The target is the S23 ribosomal protein from Mesotoga.

Target sequence: MSFGFKNLEVWKVSKSFAKDVYELTSSFTSDEKFGLVAQLRRAAISVMSNIAEGAGRKHKKEFDHFLYLARGSLNEALAQLEISFEFGYLNRDQLDLIEKKAESINRMLWKLSKSLEKSEDR

Starting minibinder sequence: MAISKEEFIRRLERLQEASSKGLGGKEEDHELLKALDKADPDLIDDFIEVLEKVEKHAVKNSEERLHQRASVLIEIARRYKEAAEQ

Computed backbone of the complex, before any changes:
Amino acid sequence: MSFGFKNLEVWKVSKSFAKDVYELTSSFTSDEKFGLVAQLRRAAISVMSNIAEGAGRKHKKEFDHFLYLARGSLNEALAQLEISFEFGYLNRDQLDLIEKKAESINRMLWKLSKSLEKSEDR
Amino acid sequence: MAISKEEFIRRLERLQEASSKGLGGKEEDHELLKALDKADPDLIDDFIEVLEKVEKHAVKNSEERLHQRASVLIEIARRYKEAAEQ
Repeated sequence: MSFGFKNLEVWKVSKSFAKDVYELTSSFTSDEKFGLVAQLRRAAISVMSNIAEGAGRKHKKEFDHFLYLARGSLNEALAQLEISFEFGYLNRDQLDLIEKKAESINRMLWKLSKSLEKSEDR
Repeated sequence: MAISKEEFIRRLERLQEASSKGLGGKEEDHELLKALDKADPDLIDDFIEVLEKVEKHAVKNSEERLHQRASVLIEIARRYKEAAEQ
């Protein structure tokens, strides 16, 4: 295994999610009501970085903590994507597509976290 | 039109039921999003409190999808509360 976290499917999908966020937000206006572009992009990158940081930790309990942080970042990004739709920055098809990816990431993070709970931290 | 805390709870209960049956909750999600967008600012904290109880229930019962939906709705409510206080 030459790249630990880069082999994780959840990291790969979170990278794709961040790319989608950057592409979607490229057309948002510079004066959005809530500063959505900066917050969305930061939250999307945090999903990836928390997964990678956790995967580099010695102890499974530390890894699980970073997976918890990644889920928080994912939900923050998803909340702001839903707000962006309500204010007309995204259309329904764009929202539906990126939400499916977020749901897949959440499911993978949850399953990974559950697998770590079954292991004793040594 | 702003809805009461009681009506918000009823809509949230419908989301919980749909989630537990593995059915789509998209219509229920949309109703809750609209309720938060139109919320009376004085009720937003009440809505957050109810959502936090659902979030804790979802964690305790390993309901991953419900947990994510509750967490997302809490973040939306917090953003609307922050905007209302500005």

Every structure and binding outcome here is a computational prediction, and none comes from an experiment.

## Position 75

We begin in the binder's fourth helix, changing glutamate 75 to isoleucine, a swap computed to be favorable. Glutamate only grazes the target's Asn75, Glu76 and Ala79, whereas isoleucine settles against all three. Better packing probably helps, as may removing a negative charge near Glu76. This variant becomes the current lead.

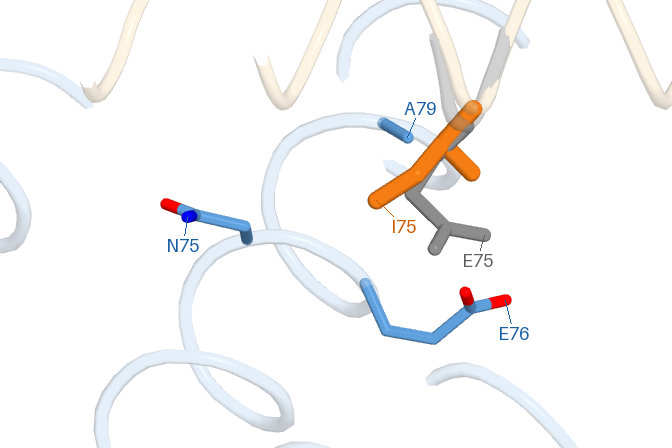
Glutamate 75 to isoleucine, with the old side chain gray, the new one orange, and target Asn75, Glu76 and Ala79 blue. Throughout, dashed lines are the polar contacts of just the one model drawn; the text counts only contacts that most of the models share.

## Position 76

Next door, isoleucine 76 to tyrosine is computed to be strongly unfavorable. Isoleucine rests against the target's Ala79, Glu82 and Ile83, and with tyrosine the binder cannot be placed reliably. The ring may simply be too big.

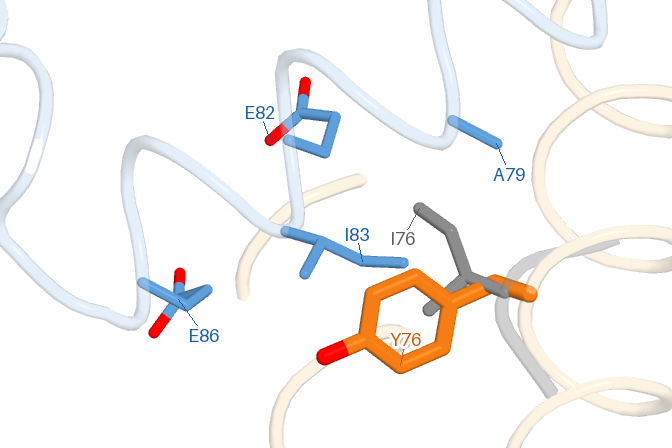
Isoleucine 76 to tyrosine, with target Ala79, Glu82, Ile83 and Glu86.

## Position 72

One turn back, valine 72 to methionine is also computed to be highly unfavorable. Valine nestles among the target's Asn75, Leu78 and Ala79, while methionine yields no trustworthy complex. We can only infer that this spot suits a compact side chain.

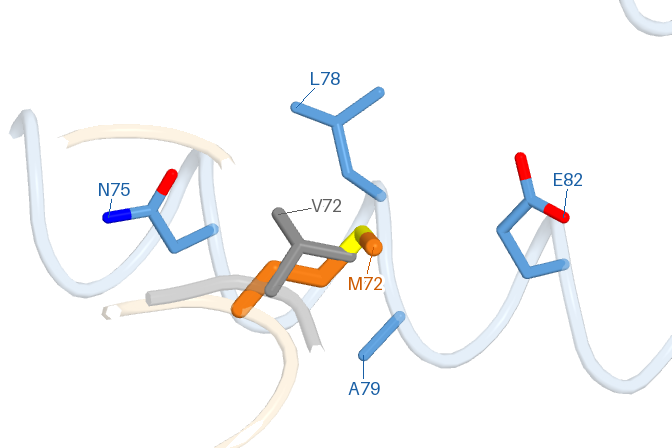
Valine 72 to methionine, beside target Asn75, Leu78, Ala79 and Glu82.

## Position 75 again

What about isoleucine 75 to valine? It is computed to be unfavorable. One carbon shorter, valine keeps the target's Ala79 but loses Asn75 and Glu76, suggesting that reach matters as well as hydrophobicity. Isoleucine stays.

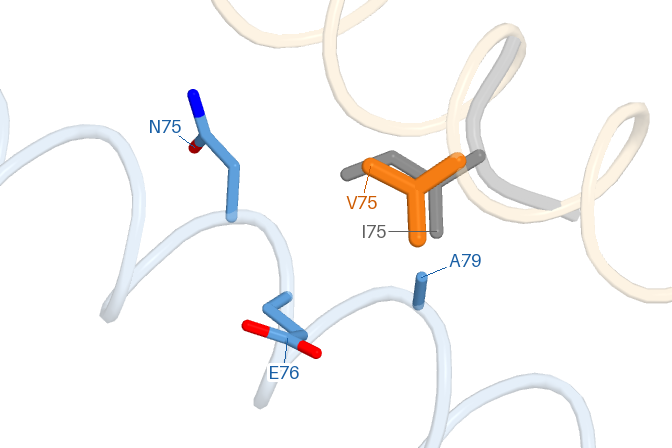
Isoleucine 75 to valine, with target Asn75, Glu76 and Ala79.

## Position 62

In the loop before that helix, serine 62 to aspartate is computed to be favorable. Serine has no lasting partner, but aspartate hydrogen-bonds to the target's Trp110 and forms a salt bridge with its Lys114. Contacts shift elsewhere too, though this pairing is the likeliest explanation. We carry aspartate forward.

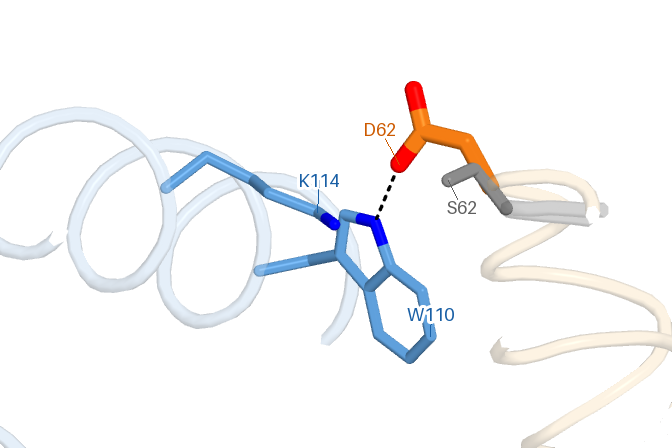
Serine 62 to aspartate, beside target Trp110 and Lys114.

## Position 79

Farther along the fourth helix, arginine 79 to glutamine is computed to be roughly neutral. In the current lead, arginine merely brushes the target's Gln39, Gln80 and Ile83, and glutamine is just as loose against Glu76, Gln80 and Ile83. Little seems to be at stake, and arginine remains.

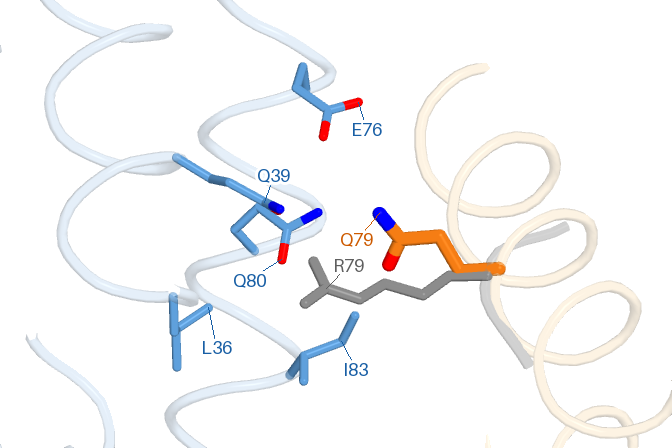
Arginine 79 to glutamine, with target Leu36, Gln39, Glu76, Gln80 and Ile83.

## Position 68

On the same helix, shortening glutamine 68 to asparagine is computed to be strongly unfavorable. Glutamine hydrogen-bonds to the target's Asn75 and lies against Leu78 and Asn106. Asparagine retains only the Asn106 contact. Both carry an amide, so the difference is probably how far it extends.

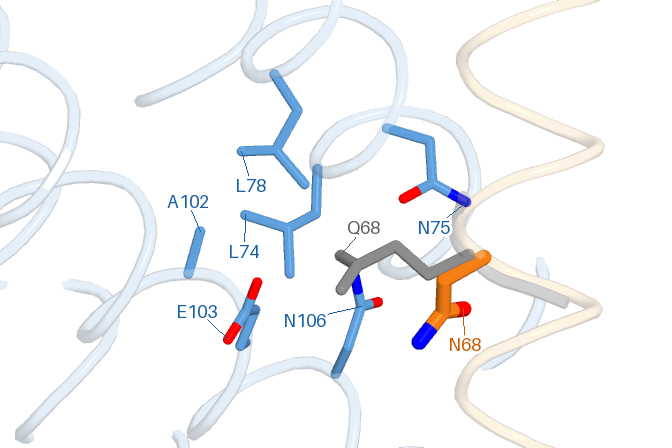
Glutamine 68 to asparagine, among target Leu74, Asn75, Leu78, Ala102, Glu103 and Asn106.

## Position 33

Over in the binder's second helix, leucine 33 to valine is computed to be favorable and joins the current lead. Leucine touches the target's Glu82, while valine meets Glu86. Meanwhile, binder Ile76 gains packing with target Glu82, and binder Arg79 with target Gln80. Perhaps the smaller residue lets the fourth helix sit more snugly.

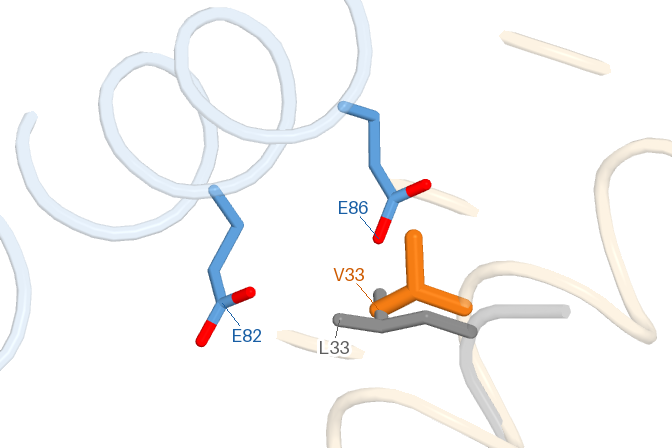
Leucine 33 to valine, beside target Glu82 and Glu86.

## Position 62 again

Back in the loop, we have aspartate 62 to methionine, computed to be very unfavorable. Methionine leans on the target's Lys114, but the salt bridge and the hydrogen bond to Trp110 are gone. Nonpolar contact appears to be a poor substitute.

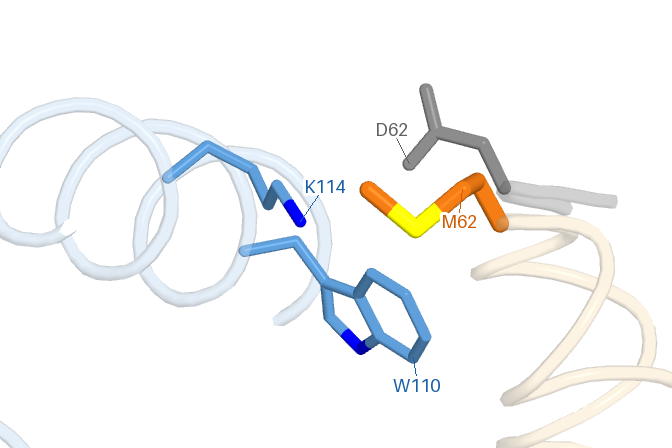
Aspartate 62 to methionine, with target Trp110 and Lys114.

## Position 79 again

Arginine 79 to histidine is computed to be unfavorable. By now, arginine hydrogen-bonds to the target's Gln39, makes a salt bridge with Glu76, and touches Gln80 and Ile83. Histidine keeps only Ile83, plausibly because it is shorter and largely uncharged. Binder Glu64 and Arg65 lose salt bridges too, so the cost may not be purely local.

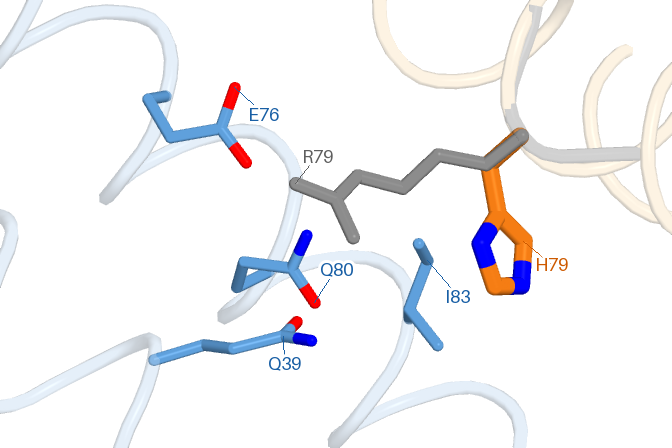
Arginine 79 to histidine, near target Gln39, Glu76, Gln80 and Ile83.

## Position 64

Early in the fourth helix comes a charge reversal, glutamate 64 to arginine, which is computed to be unfavorable. Both residues lie against the target's Arg107 and Trp110. Arginine trades a salt bridge with target Arg107 for one with Glu103, and the backbone hydrogen bond to Asn106 disappears. That loss, or positive charge beside Arg107, may outweigh the new contacts.

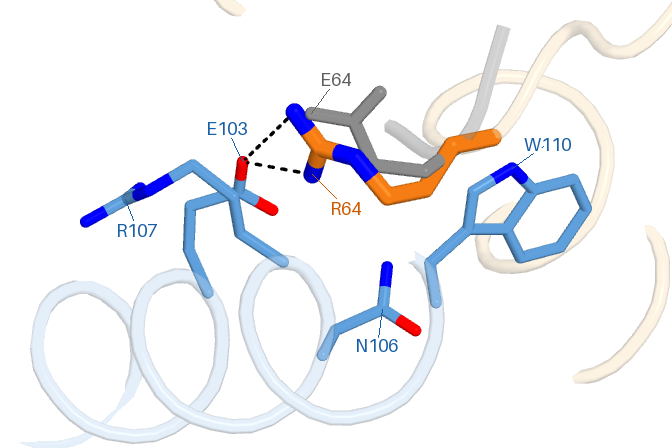
Glutamate 64 to arginine, with target Glu103, Asn106, Arg107 and Trp110.

## Position 68 again

Now take glutamine 68 to threonine: the computed effect is unfavorable. Threonine hydrogen-bonds to the target's Asn106 but gives up Asn75 and Leu78. Again a shorter side chain seems to fall short, although the new bond may explain why it costs less than asparagine.

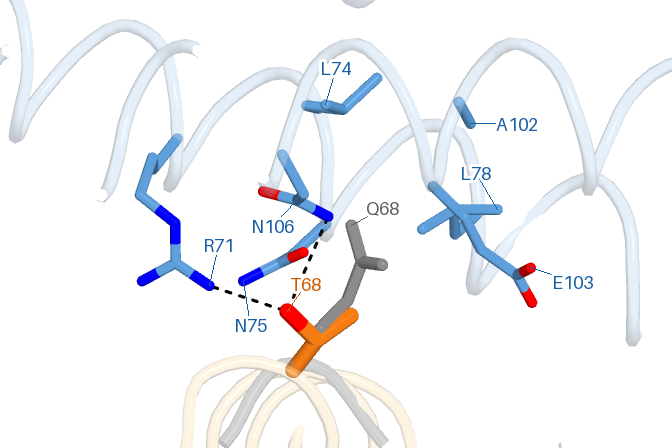
Glutamine 68 to threonine, among target Arg71, Leu74, Asn75, Leu78, Ala102, Glu103 and Asn106.

## Position 29

In the second helix, aspartate 29 to tyrosine is computed to be favorable. Aspartate makes no persistent contact, whereas tyrosine both rests against the target's Glu82 and hydrogen-bonds to it. Binder His30 also gains a hydrogen bond to target Glu99. A long, neutral donor presumably suits this acidic patch better than another acid. Tyrosine enters the current lead.

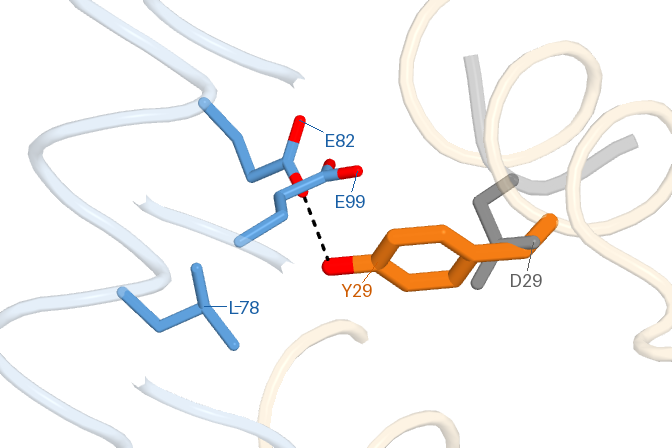
Aspartate 29 to tyrosine, beside target Leu78, Glu82 and Glu99.

## Back to position 62

Removing the side chain, aspartate 62 to glycine, is computed to be strongly unfavorable. Nothing remains to make aspartate's bonds to the target's Trp110 and Lys114, and no dependable arrangement of the complex emerges. A floppier loop could add to the penalty.

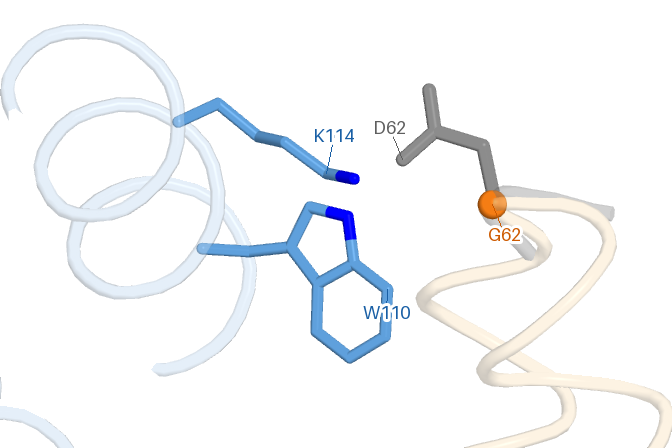
Aspartate 62 to glycine, overlaid on the earlier design's pose, with target Trp110 and Lys114.

## Back to position 79

For arginine 79 to isoleucine, the computed result is essentially unchanged. Isoleucine drops the hydrogen bond to the target's Gln39 but preserves the packing against Ile83, so that bond looks dispensable here. The current lead keeps arginine.

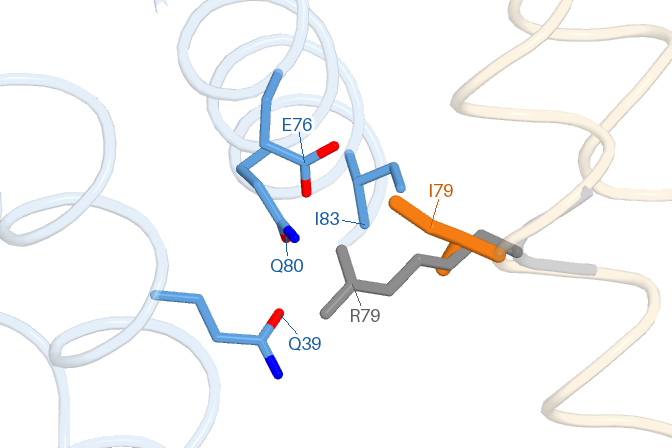
Arginine 79 to isoleucine, near target Gln39, Glu76, Gln80 and Ile83.

## Position 46

In the binder's third helix, aspartate 46 to glutamate is computed to be about neutral. Neither residue steadily engages the target and the charge is the same, which probably explains the indifference. The swap is not kept.

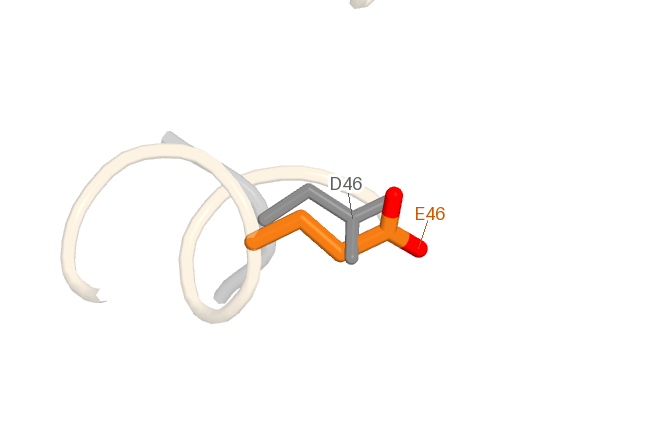
Aspartate 46 to glutamate, with no target residue near enough to draw.

## What this target wants

The best design combines glutamate 75 to isoleucine, serine 62 to aspartate, leucine 33 to valine and aspartate 29 to tyrosine. It is computed to be far more favorable than the start, with a confidently predicted interface.

Its sequence: MAISKEEFIRRLERLQEASSKGLGGKEEYHELVKALDKADPDLIDDFIEVLEKVEKHAVKNDEERLHQRASVLIIIARRYKEAAEQ

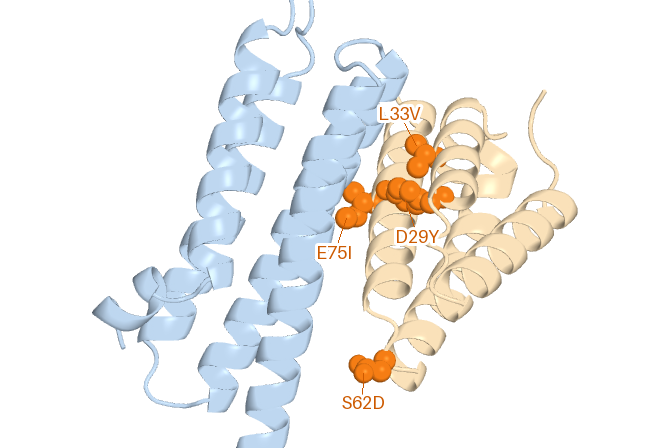
The whole final complex, with the target pale blue, the binder pale orange, and side chains that differ from the start as orange spheres.

So what do the predictions favor? At the center, they favor branched hydrophobic residues on the binder's fourth helix, Val72, Ile75 and Ile76, fitted to the target helix from Asn75 to Ile83. Alongside them, they favor specific polar groups: binder Gln68 long enough to reach target Asn75, binder Glu64 beside target Arg107, and binder Asp62 engaging target Trp110 and Lys114. On the binder's second helix, they favor Tyr29 and a compact Val33 facing the target's acidic Glu82 and Glu86.

They argue against methionine at binder position 72, tyrosine at 76, shorter side chains at 68 or 75, arginine at 64, and giving up the carboxylate at 62. Position 79 is more forgiving, tolerating glutamine or isoleucine in the designs tried, though not histidine. Overall, the predictions favor a closely sized hydrophobic face, bordered by polar side chains with the length and charge to meet their partners.